Q: Which surface of the target, an ACB domain-containing protein, does this minibinder cover?

Target: MPAETSNPVFNNAANEEVQKLPEMGINLSNDQLLKLYGYYKIATGCDITKESAPGMFNIRQKEKWRSWKAKVDEGNTAEQAQEKYIQLVEEYKKGKKSGQ

Starting binder: MVELLRKLLDRFENGSSMSIKDAEKEVVDIFNKYGPDFFAQFGLSPSRREETKKAMIKYIRKFFKKNPNDREAIIKFLKEMIKDLSQ

The two are predicted to dock like this:
């Protein structure tokens, strides 16, 4: 689902820029993708207390939830998460040699 | 790892002489031996692989403790575990 926040720069980063990274020859690592995911959930206003933790053996969803929880525990507001998401996307576009 | 778990489930479910305690030991042994390499396929770091292995084994042992004589509960647990690991 596309991001529809009041921050158009964030919406563009999430909906357009990240989706086009493979076309630019940029393949994000699992850690980079998880970091983006964690900020995305906060940035879009998702409330972790209203969702059940994934099942113990669902490895992909547990790693996603763990990333999200870590960013929540850091105390990020939606606005802060949006800003951090934007900055990470710009960094990843520039740091393609380190993302492998 | 998942293939080994499927074979274990088949032996346990289809009337083998395998006890619940034997099943627990075999599941734990499979996770200890093959878990880290399996978790690596999901991109987990070496420390996260060990952490995940320990957490899953602890959860498995806890489930078997709560269901020491309920063969049907163990079968259902193993089936759901294998399904989730395969996603």
């Amino acid at each position: 689902m596309p991001a529809e926040t009041s921050n158009p720069v964030f919406n563009n980063a999430a909906n357009e820029e990240v989706q086009k990274l493979p076309e630019m020859g940029i393949n994000l690592s699992n850690d980079q993708l998880l970091k983006l995911y964690g900020y995305y959930k906060i940035a879009t206003g998702c409330d972790i207390t209203k969702e059940s933790a994934p099942g113990m053996f669902n490895i992909r969803q547990k790693e996603k939830w763990r990333s999200w929880k870590a960013k929540v525990d850091e105390g990020n507001t939606a606005e802060q998460a949006q800003e951090k998401y934007i900055q990470l996307v710009e960094e990843y576009k520039k740091g393609k040699k380190s993302g492998q | 790892m998942v293939e080994l778990l499927r074979k274990l489930l088949d032996r346990f479910e289809n009337g083998s002489s395998m006890s619940i305690k034997d099943a627990e030991k075999e599941v734990v042994d499979i996770f200890n031996k093959y878990g880290p390499d399996f978790f690596a396929q999901f991109g987990l770091s070496p420390s996260r692989r060990e952490e995940t292995k320990k957490a899953m084994i602890k959860y498995i042992r806890k489930f078997f403790k709560k269901n020491p004589n309920d063969r049907e509960a163990i079968i259902k647990f193993l089936k759901e575990m294998i399904k989730d690991l395969s996603q």

A: It covers a loop bearing target M56 and F57, and the following helix, with hydrophobic target I59 and charged target K62, E63 and R66. Residues not marked "target" are the binder's. All structures and outcomes here are computed predictions, plausible but unverified by measurement.

Q: R48 and E51 form salt bridges with target E63 and R66 respectively, and Y59 lies against target M56 and F57. How does R48P+E51N+Y59T fare against the start?

A: Far worse, by prediction, with no reliable placement on the target. Losing both bridges and an aromatic ring probably contributes, and proline may distort helix 3.

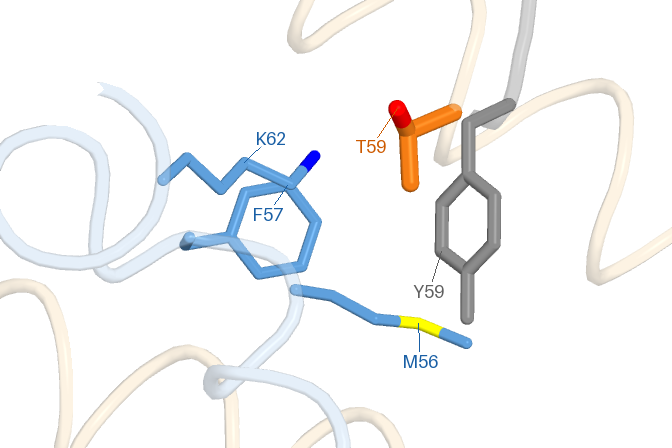
Y59T beside target M56, F57 and K62, with the old side chain gray, the new orange and target residues blue. In every panel, a dashed line is a polar contact in that particular model; the text counts only contacts that most of the models share.

Q: Characterise R48H+M56Y+Y59W+I60L. Binder M56 touches target M56, F57 and I59, while I60 touches target F57.

A: Greatly impaired binding is predicted, without a dependable pose. Larger rings may crowd the pocket for target F57.

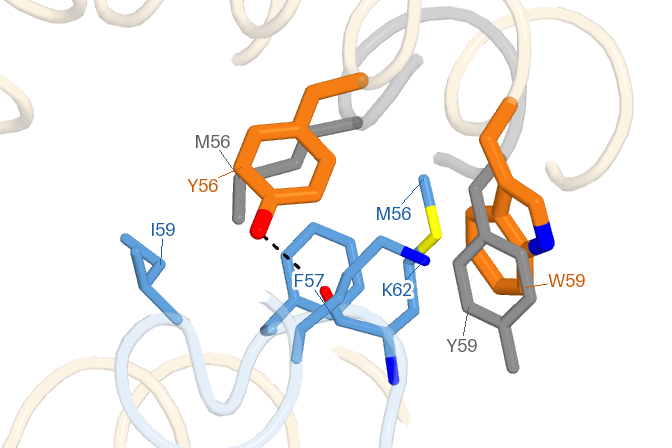
M56Y+Y59W near target M56, F57, I59 and K62.

Q: F31 also meets target F57. How's binding affected by F31W+R48V?

A: Very negatively, as modelled, and no clear complex emerges. Tryptophan may be too bulky, and valine cannot pair with target E63.

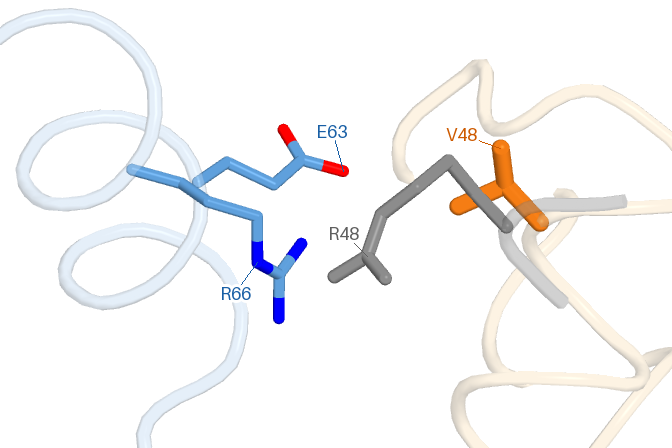
R48V with target E63 and R66.

Q: L4 has no steady target contact. In what direction, if any, would L4A+R48E move binding?

A: Downward, in the prediction. Neither new residue holds a contact. The lost bridge is the likelier cause, since glutamate should repel target E63.

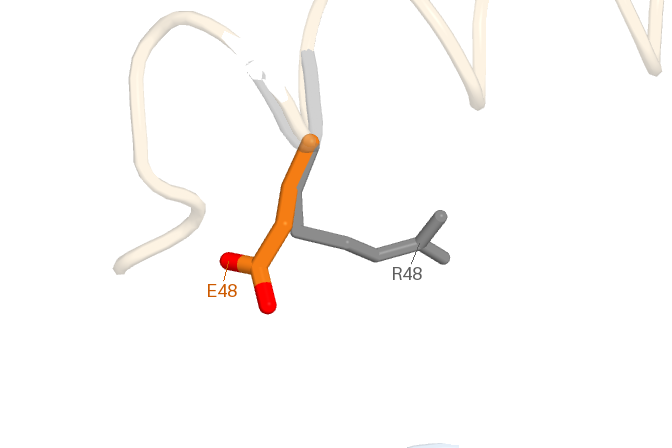
R48E, with the old binder laid onto the new pose.

Q: A55 grazes target M56, while I60 and M81 rest on target F57. How does A55R+I60Y+M81I fare?

A: Much worse, computationally, with no trustworthy pose. Tyrosine may overfill the pocket, and arginine adds positive charge near target R66.

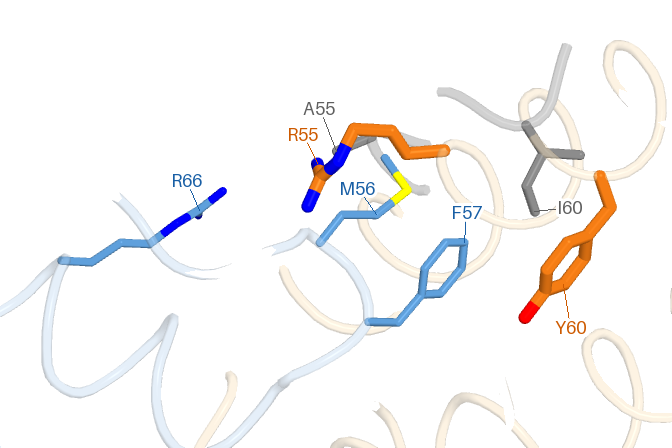
A55R+I60Y near target M56, F57 and R66.

Q: S45 has no steady partner, and D84 touches target F57. What is the outcome of S45N+D84E?

A: Improved binding is predicted, making this candidate the incumbent. N45 hydrogen-bonds to target D31. E84 lies along target G55, F57 and N58 and hydrogen-bonds to the backbone of target M56 and F57. Glutamate's extra carbon probably supplies the reach, though either substitution could drive the gain.

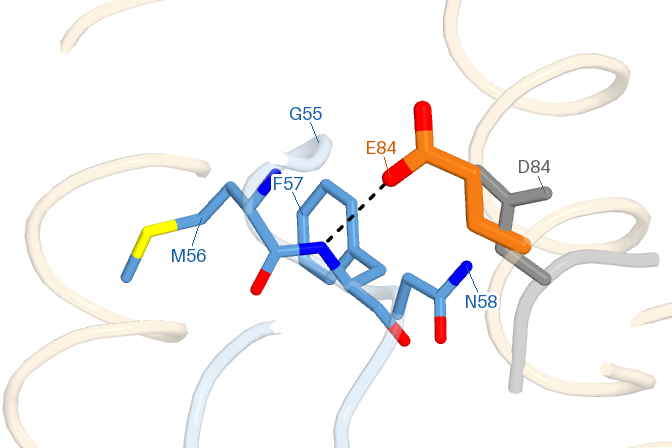
D84E with target G55, M56, F57 and N58.

Q: F42 covers target I59 and R60, while A55 and binder M56 face the target loop. How's binding affected by F42T+A55I+M56D?

A: It is expected to suffer badly, and the pose is uncertain. Burying aspartate among hydrophobic groups is probably costly, and threonine covers less than phenylalanine.

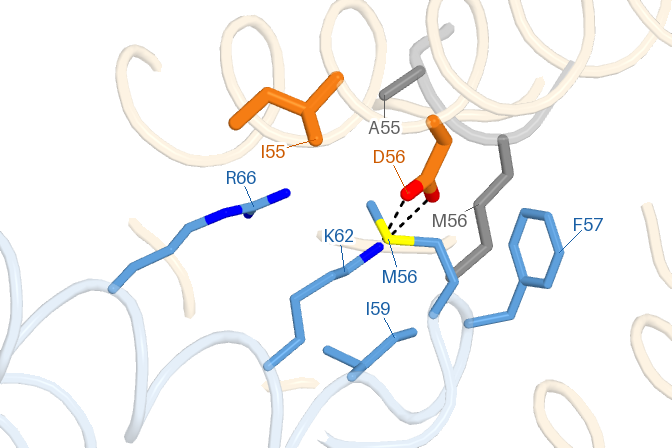
M56D+A55I near target M56, F57, I59, K62 and R66.

Q: E84 bonds to the target loop's backbone, and L85 touches target F57. Which way would E84L+L85M move binding?

A: Sharply downward, as computed, leaving no convincing pose. Leucine's side chain cannot accept hydrogen bonds, a plausible cause, although methionine may contribute.

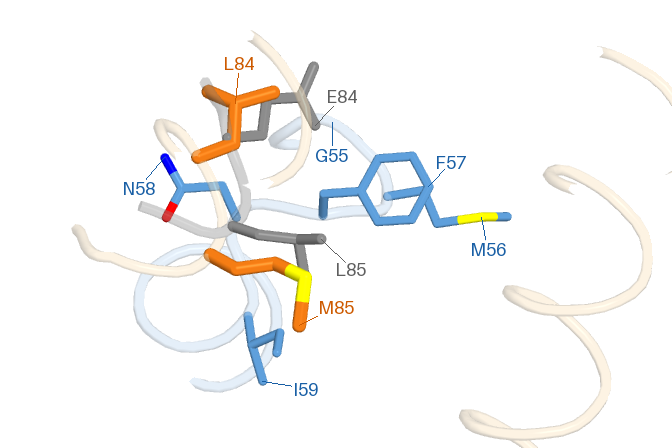
E84L+L85M beside target G55, M56, F57, N58 and I59.

Q: How does N45H+E84R fare, replacing the hydrogen-bond partners of target D31 and the target loop?

A: It is predicted to fare far worse. H45 still touches target D31, and R84 target F57 and N58, but neither hydrogen-bonds. F31 also loses target F57, and Q87 its hydrogen bond to target N58. Contact alone seems a poor replacement for these bonds.

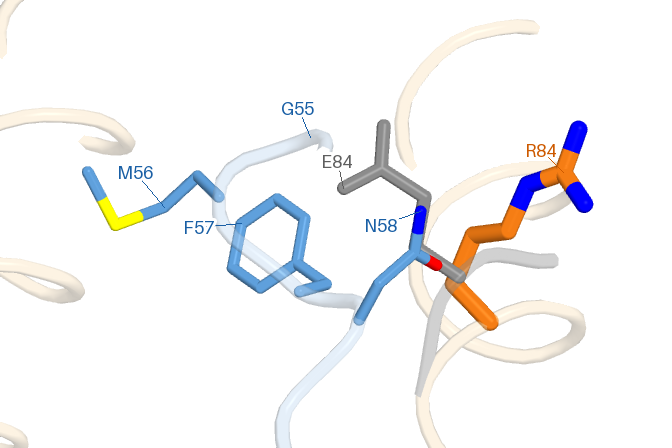
E84R with target G55, M56, F57 and N58.

Q: Characterise D22E+F38Y+T52L+Y59H. D22 has no steady contact, F38 meets target I59, T52 brushes target E63, and Y59 covers target M56 and F57.

A: Modelled binding improves, and this becomes the incumbent. L52 reaches target I59 and K62, Y38 and H59 keep their predecessors' partners, and E22 has none. R48 now also presses against target E63, while binder M56 loses target I59. Leucine's added hydrophobic contact may help, but its effect isn't isolated.

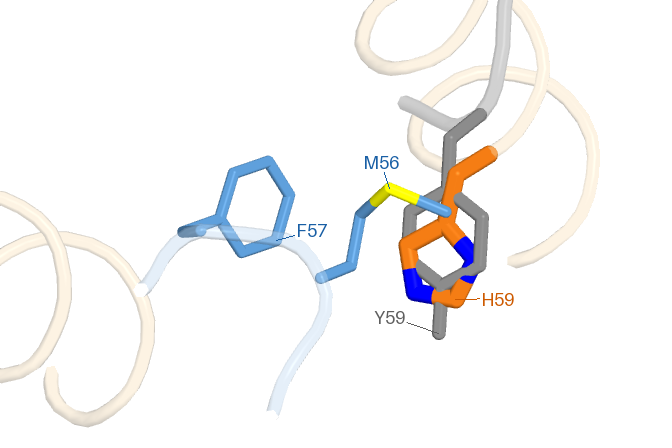
Y59H against target M56 and F57.

Q: F39 touches target I59, L44 meets target E63, and H59 and E84 hold the target loop. How's binding affected by F39Y+L44I+H59N+E84G?

A: Very negatively, by prediction. Y39 keeps its contact, but I44 and G84 only skim the target. N59 and F31 lose target F57, and E51 loses its bridge. Smaller side chains at 59 and 84 probably leave the target loop poorly enclosed.

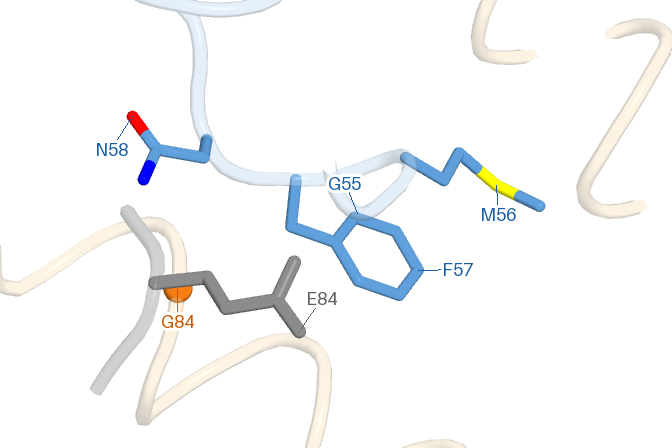
E84G with target G55, M56, F57 and N58.

Q: R48 lies against target E63 and R66, and M81 against target F57. Where would R48D+M81L move binding?

A: Far downward, in the model, with no settled placement. Aspartate probably repels target E63, and leucine may fit the pocket differently.

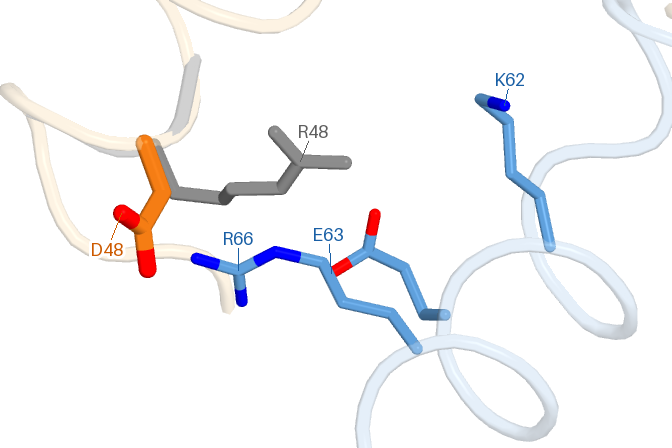
R48D laid onto the earlier design's pose, near target K62, E63 and R66.

Q: L44 meets target E63, while binder M56, M81 and L85 surround target F57. How does L44H+M56L+M81L+L85I fare?

A: Much worse is the prediction, and the pose is unresolved. The pocket stays hydrophobic, so its shape may matter, unless histidine at 44 is responsible.

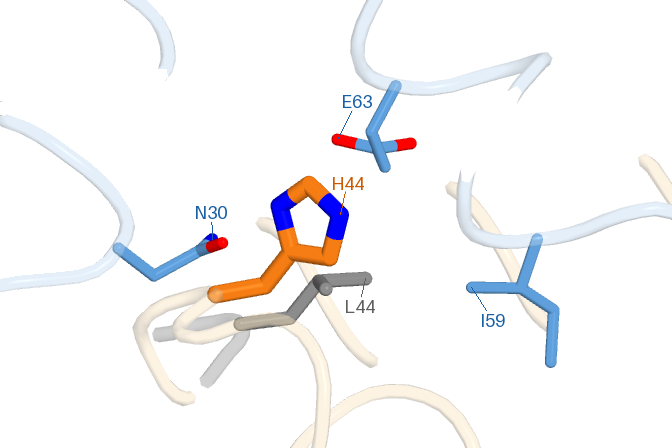
L44H laid onto the earlier design's pose, near target N30, I59 and E63.

Q: G35 lacks a steady contact, L44 touches target E63, and A55 grazes target M56. Characterise G35A+L44I+A55E.

A: Improved binding is expected, and this candidate becomes the incumbent. E55 lies against target M56 and forms a salt bridge with target K62, a plausible source of the gain. I44 keeps target E63, and A35, without a target contact, may steady helix 2. L85 picks up target I59 as L52 releases it.

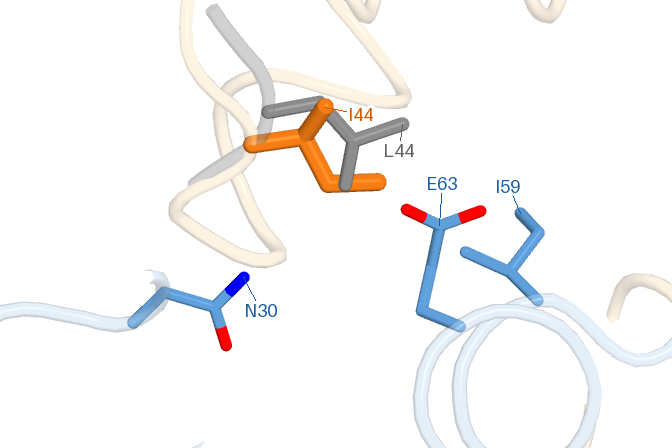
L44I with target N30, I59 and E63.

Q: R48 bridges to target E63, and E84 bonds to the backbone of target F57. How's binding affected by R48I+E84D?

A: Predicted binding suffers greatly. I48 only brushes target E63 and R66, and D84 touches target F57 without the bond, apparently too short. I44 gains target I59, but N45 loses its bond to target D31.

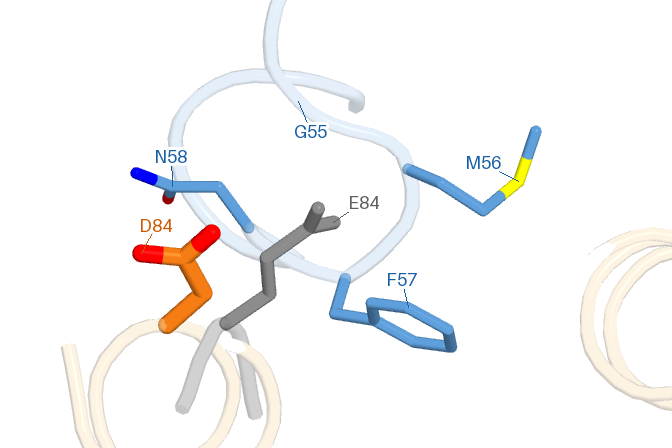
E84D with target G55, M56, F57 and N58.

Q: In what direction would R48P+E51I move binding, replacing the partners of target E63 and R66?

A: Steeply downward, as computed. Neither new residue keeps a steady contact. E55 gains a bridge to target R66, seemingly too little to offset the two lost.

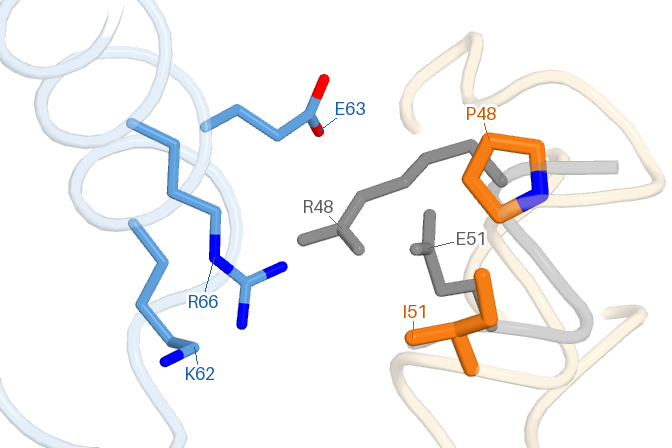
R48P+E51I near target K62, E63 and R66.

Q: Which design is best overall?

A: The incumbent, carrying D22E+G35A+F38Y+L44I+S45N+T52L+A55E+Y59H+D84E. It is predicted to bind far better than the start, with a confidently modelled interface.

Its sequence: MVELLRKLLDRFENGSSMSIKEAEKEVVDIFNKYAPDYFAQFGINPSRREELKKEMIKHIRKFFKKNPNDREAIIKFLKEMIKELSQ

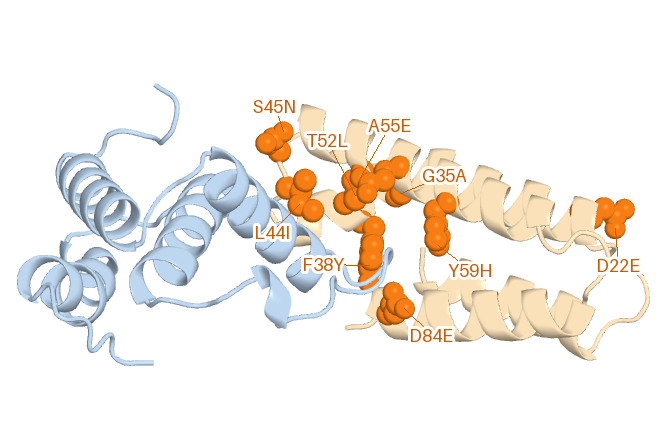
The final complex, with the target pale blue, the binder pale orange and side chains that differ from the start as orange spheres.

Q: What does this target want from a binder?

A: The predictions favor a fitted, largely hydrophobic pocket for target F57, built from binder F31, M56, H59, I60, F77, M81 and L85, with aromatic rings at 38, 39 and 42 over target I59. Histidine or tyrosine can serve at 59.

Around that core, they favor glutamate at 84 to reach the target loop's backbone, asparagine at 45 for target D31, and leucine at 52 against target K62. Charges complement the target helix: R48 for target E63, E51 for target R66, and E55 for target K62.

They disfavor replacing R48, shortening E84 or removing its acid group, and adding bulk or charge inside the pocket. Even conservative pocket substitutions appear in losing candidates. Every candidate combines substitutions, so these preferences for single positions remain inferences.